Reshaping a nanobody against a YozE SAM-like domain protein, round by round

The target is a YozE SAM-like domain-containing protein from Streptomycetaceae, and its sequence here is MDYQQNRTFRAWLVSYAQLHGPLGDLARSVLDDPEWPQGADDLERCRARLVARGADTGALDTLEEAWERYRRGR
The binder is a nanobody, numbered sequentially along the chain, and it started as QVQLQESGGGLEQAGDSLRLSCAASGLTFSTDNMGWFRQAPGKEREFVAYIFAKRGSTYYTNSVKGRFTISRDNAKNTVYLQMNSLKPEDTAVYYCARDEFLGGSLRDDDFVYWGQGTQVTVSS

Backbone model:
């Protein structure tokens, strides 16, 4: 059985740290960010963290598309 | 299936500019995120630039930020890479790619099509 519900969004996202491209870059930047939201999934807290870091619209679009992929697995 | 044809590569000197084109045919282009990747001899393929279909947002690998610009023309089903201030380390075969998962793994590449590539050579 595939049990995607076991991982938080952060845990799911950082599992892509080996990828090339925007998703991998986002994953690695989350690993490097000790202030990244922990615990229960909250897209708006994650978005707010990226905004606080000065992220551009490409990084924000990457977050939104990653979140949609993650949610479909639930 | 999307078919992609890159063009515009050539031999340039450091500091020169060059514009690459990628024509998409056979499918609707406007809903696809698109990217440029490159592969230097003896190295793994690396991400260069990405453009989102939804809002046209762009994303670049650090080594090309401020020098390269990705753009798209949905009316012509074409993606461009404007390459300014070229450096010898930009020497590579450049590939245009359709990517349904944010520059994802090649193991998921039934969603990704790579053309034959276009050679860019930058001499010092």
């Amino acid at each position: 059985m595939d049990y995607q519900q076991n991982r938080t969004f952060r845990a799911w996202l950082v599992s892509y740290a080996q990828l090339h491209g925007p998703l991998g870059d986002l994953a690695r930047s989350v690993l490097d960010d000790p202030e990244w939201p922990q615990g229960a999934d909250d897209l708006e807290r994650c978005r707010a963290r990226l905004v606080a870091r000065g992220a551009d619209t490409g990084a924000l679009d990457t977050l939104e598309e990653a979140w949609e992929r993650y949610r479909r697995g639930r | 299936q999307v078919q992609l044809q890159e063009s515009g590569g050539g031999l340039e000197q450091a500091g020169d500019s060059l514009r690459l084109s990628c024509a998409a045919s056979g499918l609707t282009f406007s809903t696809d995120n698109m990217g440029w990747f490159r592969q230097a001899p003896g190295k793994e393929r690396e991400f260069v630039a990405y453009i989102f279909a939804k809002r046209g947002s762009t994303y670049y690998t650090n080594s090309v930020k401020g020098r390269f610009t990705i753009s798209r023309d949905n009316a012509k089903n074409t993606v461009y890479l404007q390459m300014n201030s070229l450096k010898p380390e930009d020497t590579a075969v450049y590939y245009c790619a359709r990517d349904e998962f944010l520059g994802g793994s090649l193991r998921d590449d039934d969603f990704v099509y790579w053309g034959q590539g276009t050679q860019v050579t930058v001499s010092s």
Every structure and every shift in binding described below was computed, not measured at the bench.

The first round made a single mutation in the nanobody's CDR3, Asp108→Glu, with the starting design as the parent, meaning the best design so far. It was predicted to be tolerated, scoring about level, and the parent stayed as it was. Neither the aspartate nor the glutamate held a steady contact with the target. Both are acidic, differing by one carbon in length, which probably explains the small effect. The modelled pose did shift, and binder residues Phe47 and Tyr50 lost their contacts with the target's Pro22.

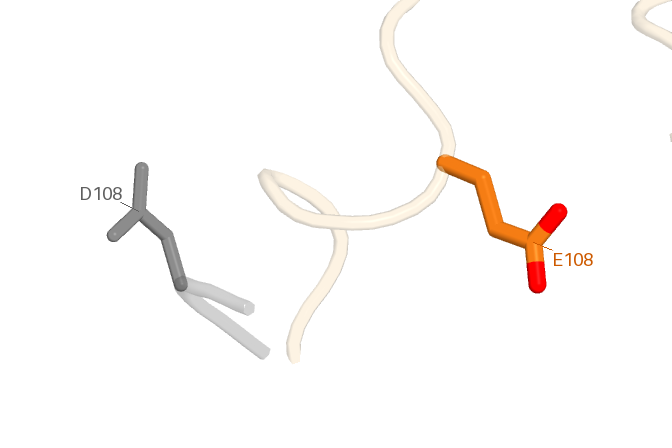
Close-up of Asp108→Glu, with the old side chain in gray and the new one in orange; no target residue, which would be blue, is close enough to be drawn. These views use one predicted model apiece and draw its polar contacts as dashes; some don't hold up in repeat predictions, and the text doesn't count them.

The next round paired two CDR2 mutations, Arg55→Phe/Thr58→Ala. The pair came out behind in the prediction, so the parent was kept. Arg55 had formed salt bridges with the target's Asp61 and Glu64, while Thr58 only grazed the target's Gly58. The model could not place either new side chain reliably. Phenylalanine carries no charge to answer those two acids, a likely part of the loss, though the pair was never split.

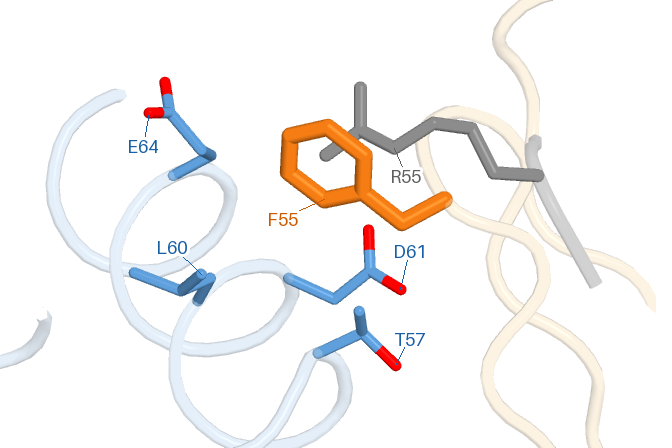
Close-up of Arg55→Phe, with target residues Thr57, Leu60, Asp61 and Glu64.

Another CDR2 pair followed: Phe52→Tyr/Ser57→Leu. It was predicted to be strongly damaging, and the parent remained. Phe52 had rested against the target's Gly58, Asp61, Thr62 and Glu65, and Ser57 had hydrogen-bonded to Thr57 and Asp61. Neither replacement settled into a trustworthy position. A leucine side chain cannot hydrogen-bond, which may account for some of the drop, but the pair leaves tyrosine at 52 unjudged on its own.

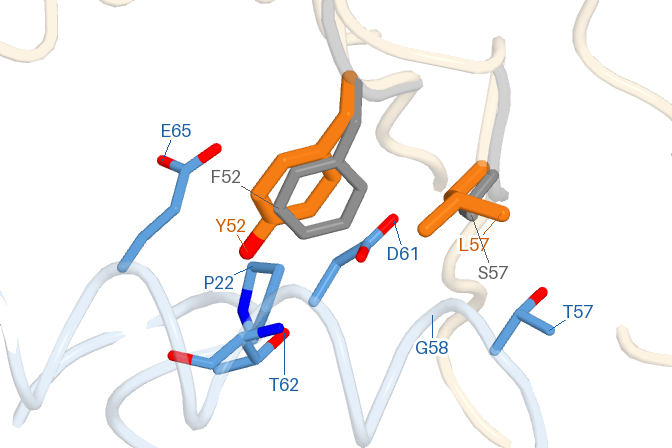
Close-up of Phe52→Tyr/Ser57→Leu, laid onto the earlier pose, with target residues Pro22, Thr57, Gly58, Asp61, Thr62 and Glu65.

The same two positions changed again in Phe52→Val/Ser57→Ile. Predicted affinity fell sharply, and the design was not carried forward. The starting contacts were those of the previous round: an aromatic ring over Gly58, Asp61, Thr62 and Glu65, and a serine bonded to Thr57 and Asp61. The model offered no dependable placement for valine or isoleucine. Together they remove both the ring and the hydroxyl, so a loss is unsurprising, but its source can't be divided between them.

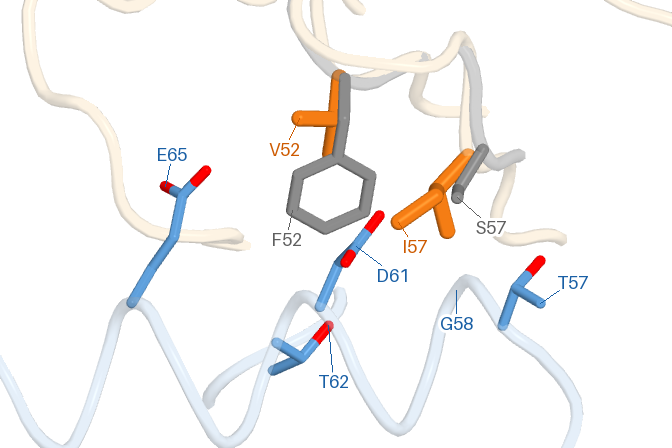
Close-up of Phe52→Val/Ser57→Ile, laid onto the earlier pose, with target residues Thr57, Gly58, Asp61, Thr62 and Glu65.

Phe52→Arg then tested position 52 alone. It scored below the parent, which held its place. On paper the swap has some appeal, because Asp61 and Glu65 of the target are both acidic and lie next to this residue. Yet the arginine could not be positioned with confidence. The inference is that opposite charge alone did not make up for the lost aromatic ring.

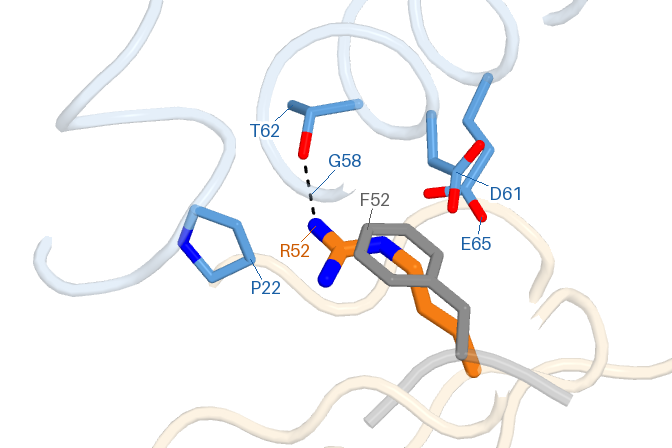
Close-up of Phe52→Arg, with target residues Pro22, Gly58, Asp61, Thr62 and Glu65.

The opposite charge came next, again as a lone mutation: Phe52→Glu. It was predicted to be heavily damaging, and the parent stood. The phenylalanine's contacts with Gly58, Asp61, Thr62 and Glu65 gave way to a side chain with no reliable placement. Here the chemistry offers a simple reading: a negative charge was brought toward two negatively charged target residues, which should repel it.

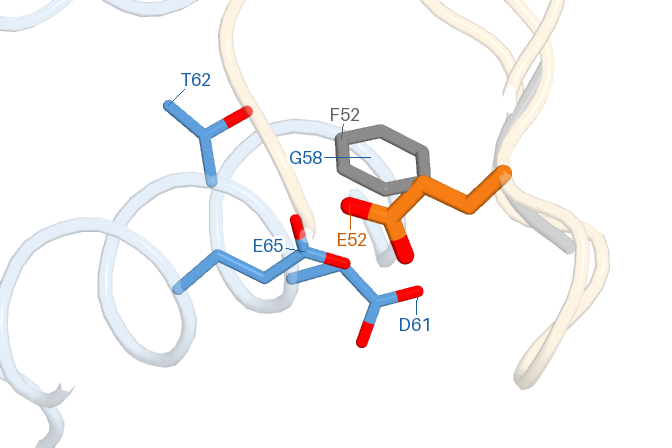
Close-up of Phe52→Glu, laid onto the earlier pose, with target residues Gly58, Asp61, Thr62 and Glu65.

Phe52→Leu/Gly103→Thr joined a CDR2 mutation to one in CDR3. This design came out far behind in the prediction and was dropped. Leucine keeps position 52 greasy but not aromatic, and the model could not settle it against the target. Gly103 had made no steady contact, and the threonine that replaced it was not placed reliably either. Loss of the ring is a plausible cause, but the threonine can't be ruled out.

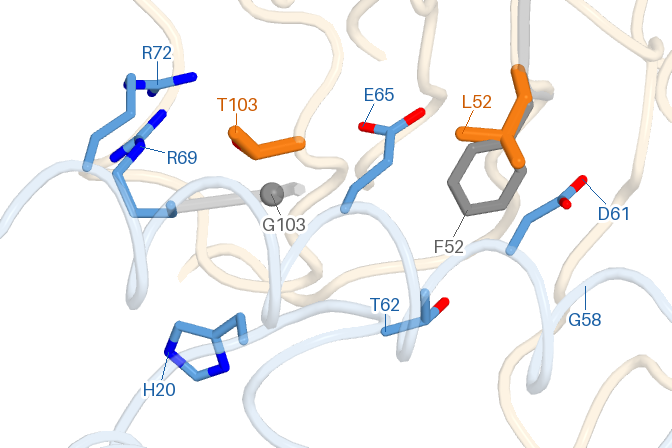
Close-up of Phe52→Leu/Gly103→Thr, laid onto the earlier pose, with target residues His20, Gly58, Asp61, Thr62, Glu65, Arg69 and Arg72.

Arginine returned at 52 in Phe52→Arg/Phe111→Gly, the second mutation lying in CDR3. The pair scored below the parent, which was kept. This time the arginine was clearly placed: it formed a salt bridge with the target's Glu65, hydrogen-bonded to Thr62 and lay alongside Asp61. Residue 111 had no steady target contact before or after. Even well-formed polar contacts seem not to have repaid the lost ring, though Phe111→Gly may have added to the deficit.

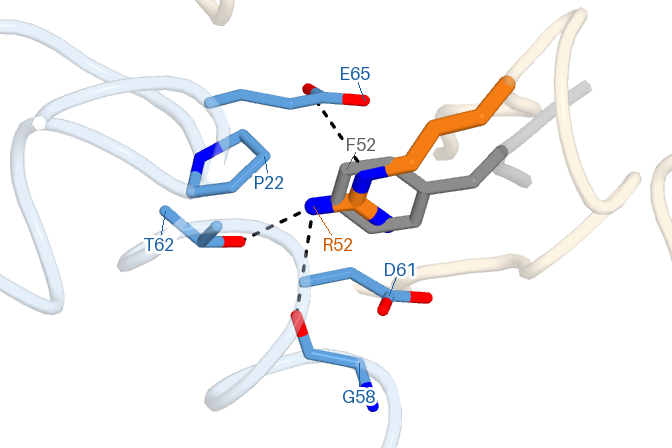
Close-up of Phe52→Arg, with target residues Pro22, Gly58, Asp61, Thr62 and Glu65.

Phe52→Trp/Phe101→Leu changed one residue in CDR2 and one in CDR3. The pair came out ahead in the prediction and became the new parent. Trp52 kept its contacts with Gly58, Asp61 and Thr62, added Pro22, and hydrogen-bonded to Glu65. Leu101 stayed against the target's Leu23 and also reached Glu65. A larger aromatic that can also hydrogen-bond seems to suit this mix of greasy and acidic residues, but the pose shifted and the two mutations were not separated.

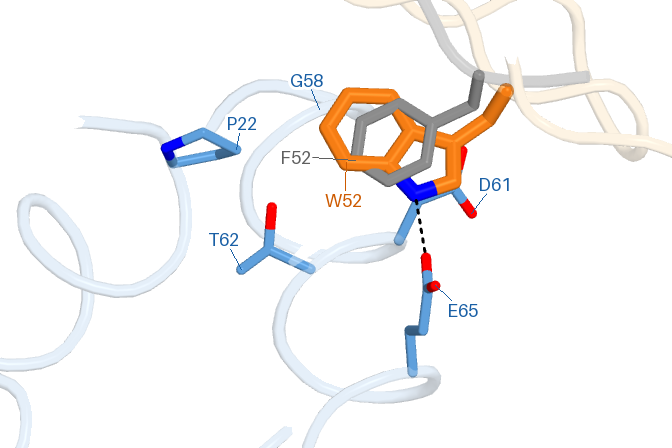
Close-up of Phe52→Trp, with target residues Pro22, Gly58, Asp61, Thr62 and Glu65.

On that parent, the next round tried Ser57→Ala/Leu101→Tyr, in CDR2 and CDR3. Predicted affinity fell a long way, and the parent was unchanged. Ser57 had hydrogen-bonded to Thr57, including its backbone, and to Asp61; Leu101 had sat against Leu23 and Glu65. Neither new residue was modelled with confidence. Alanine has no hydroxyl to keep those bonds, a probable contributor, while the effect of the bulkier, more polar tyrosine remains open.

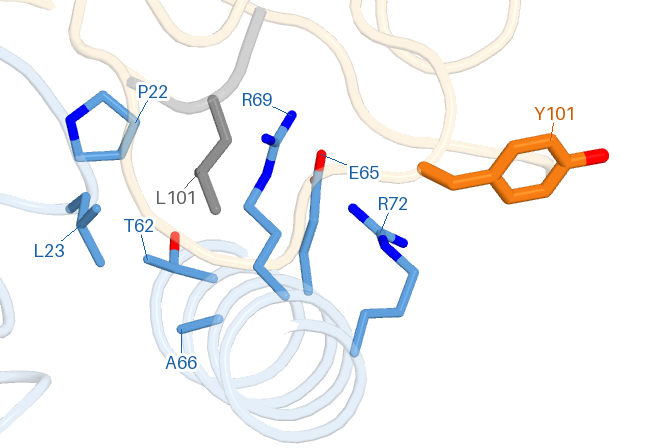
Close-up of Leu101→Tyr, laid onto the earlier pose, with target residues Pro22, Leu23, Thr62, Glu65, Ala66, Arg69 and Arg72.

Tyr59→Trp, a single CDR2 mutation, followed. It was predicted to be advantageous and was carried forward as the new parent. The contacts do not explain why: both side chains touched the target's Gly21, Pro22 and Asp25, and both hydrogen-bonded to Asp25. Tryptophan's larger aromatic surface may help beside the proline, but that is only a guess.

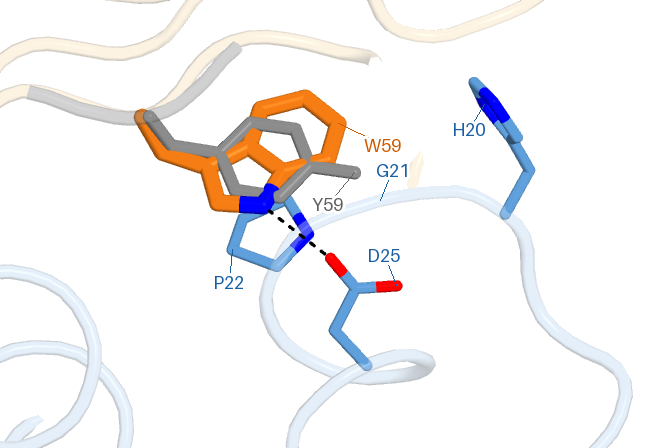
Close-up of Tyr59→Trp, with target residues His20, Gly21, Pro22 and Asp25.

Two CDR3 mutations came next, Leu102→Phe/Asp108→Glu. The result scored far below the parent, so neither was kept. Leu102 had sat against the target's Tyr16 and Leu23; in a shifted pose, Phe102 met only Arg69, and neighbouring Leu101 lost Pro22 and Glu65. Residue 108 touched nothing steadily in either version. The loss of greasy contacts fits the lower score, but which mutation moved the pose is unclear.

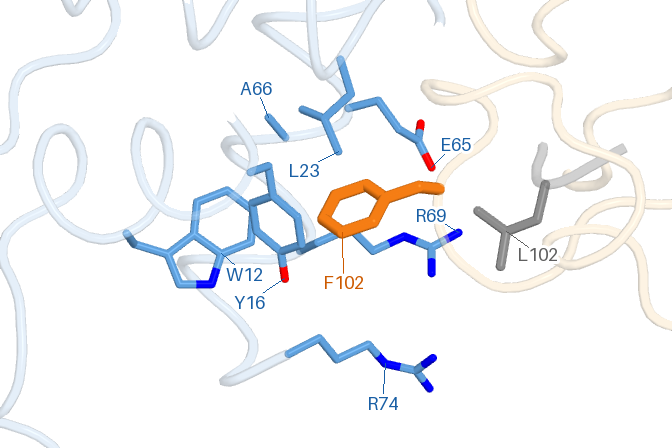
Close-up of Leu102→Phe, with the old binder laid onto the new pose and target residues Trp12, Tyr16, Leu23, Glu65, Ala66, Arg69 and Arg74.

Arg55→Val/Ser57→Arg returned to CDR2. This pair was predicted to be severely damaging, and the parent held. Arg55 had bridged Asp61 and Glu64, and Ser57 had its hydrogen bonds to Thr57 and Asp61. The swap leaves a positive charge in the loop but moves it two positions along, and the model found no convincing place for either side chain. Charge in the neighbourhood was apparently no substitute for the original arrangement.

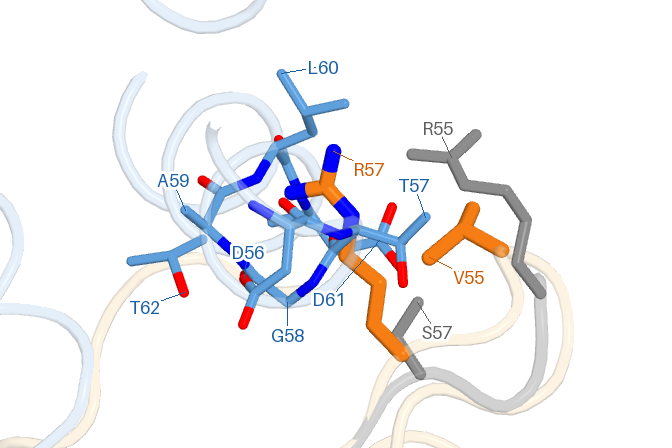
Close-up of Arg55→Val/Ser57→Arg, laid onto the earlier pose, with target residues Asp56, Thr57, Gly58, Ala59, Leu60, Asp61 and Thr62.

Trp59→Tyr/Leu101→Phe put the starting residues back at both positions, while Trp52 stayed. The design fell far behind the parent in the prediction and was set aside. Tyr59 recovered the same contacts as Trp59, but Phe101 lost all steady contact where Leu101 had touched Pro22, Leu23, Glu65 and Arg69. Phe47 also let go of His20. Trp59→Tyr alone would merely restore the previous, lower-scoring parent, so the size of this drop suggests that Leu101 matters too.

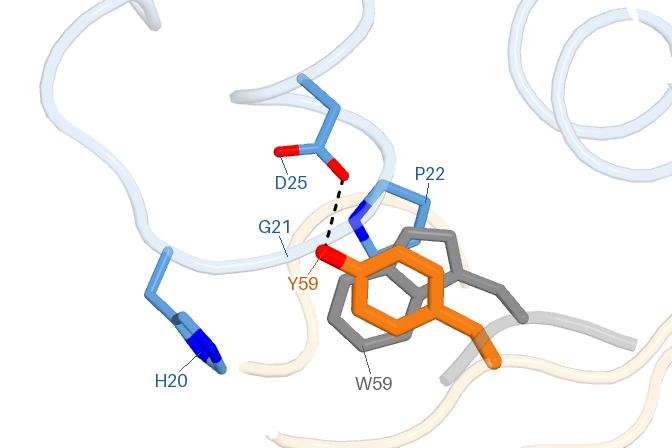
Close-up of Trp59→Tyr, with target residues His20, Gly21, Pro22 and Asp25.

Asp108→Glu was then tried alone on the current parent. This time it was predicted to be highly damaging, and the parent remained. The aspartate had no steady target contact, and the glutamate had no dependable placement, so the contacts offer no explanation. A mutation tolerated in the starting design was not tolerated in this later one, a reminder that effects depend on the surrounding sequence.

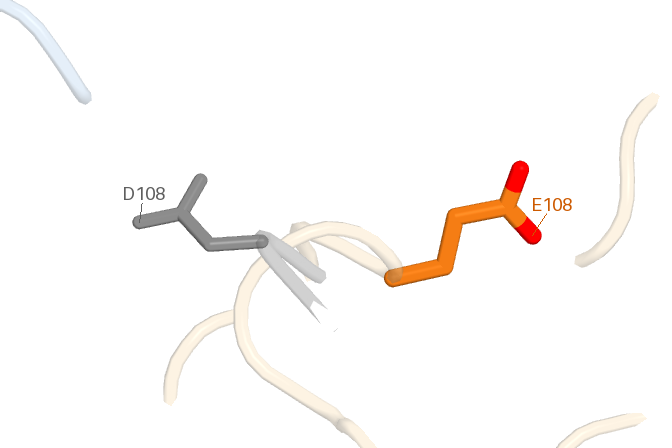
Close-up of Asp108→Glu, laid onto the earlier pose; no target residue is close enough to be drawn.

Leu102→Phe came back in a new CDR3 pair, Leu102→Phe/Arg107→Pro. Predicted affinity rose, and the design became the new parent. Phe102 now lay among the target's Trp12, Tyr16, Leu23 and Arg69, a wider set than leucine had reached. Arg107 had sat near Arg69, positive beside positive; proline removes that clash of charge, and the binder's Asp109 gained a salt bridge with Arg69. Both changes look favorable, but the pair does not show how much each contributed.

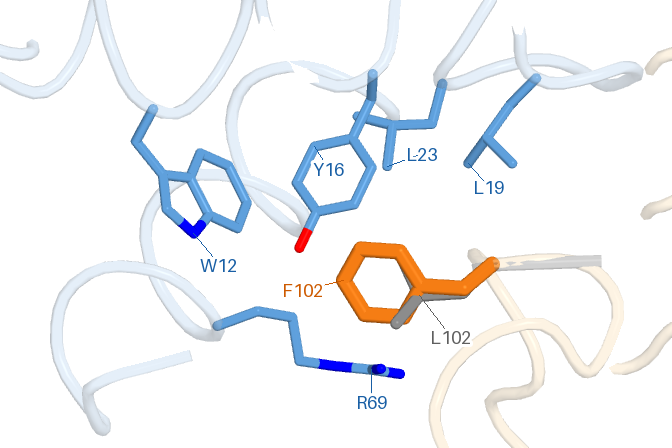
Close-up of Leu102→Phe, with target residues Trp12, Tyr16, Leu19, Leu23 and Arg69.

That last design was the overall best, predicted to bind far better than the start. It carries Phe52→Trp, Tyr59→Trp, Phe101→Leu, Leu102→Phe and Arg107→Pro, and its full sequence is QVQLQESGGGLEQAGDSLRLSCAASGLTFSTDNMGWFRQAPGKEREFVAYIWAKRGSTWYTNSVKGRFTISRDNAKNTVYLQMNSLKPEDTAVYYCARDELFGGSLPDDDFVYWGQGTQVTVSS

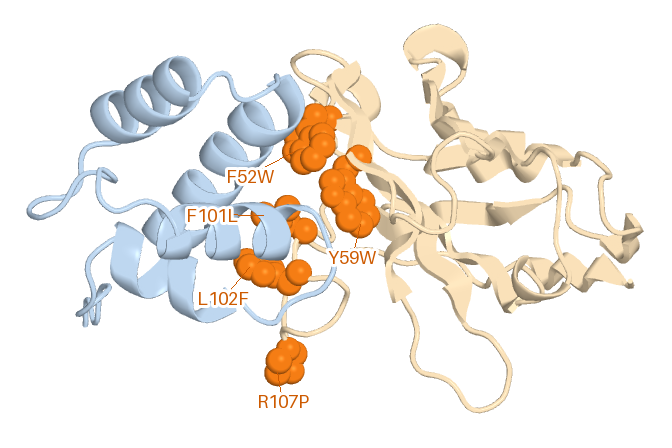
The whole final complex, with the target in pale blue, the binder in pale orange, and the side chains that differ from the start as orange spheres.

What does this target want from a binder? The predictions favor a large aromatic at position 52, over Pro22, Gly58, Asp61 and Thr62. Tryptophan, which also hydrogen-bonds to Glu65, did best, though it arrived with Leu101. Arginine and glutamate each failed there alone, glutamate by more; valine, leucine and tyrosine were tried only in losing pairs. Position 59 also favors tryptophan, beside Gly21, Pro22 and Asp25.

The target's acidic stretch, Asp61 and Glu64, favors keeping Arg55, and Ser57 appears worth preserving for its hydrogen bonds to Thr57 and Asp61. Every replacement at either position lost, but always alongside another mutation, so this advice is firm in direction and less so in size.

In CDR3, the predictions favor leucine at 101, against Leu23 and Glu65, and phenylalanine at 102, in the pocket of Trp12, Tyr16 and Leu23, at least when proline is at 107. Near Arg69, an acidic residue such as Asp109 suits better than another positive charge. Asp108 is best left alone in the later designs, even though it touches nothing. Above all, avoid placing negative charge against Asp61 and Glu65, or trading the aromatic at 52 for charge alone.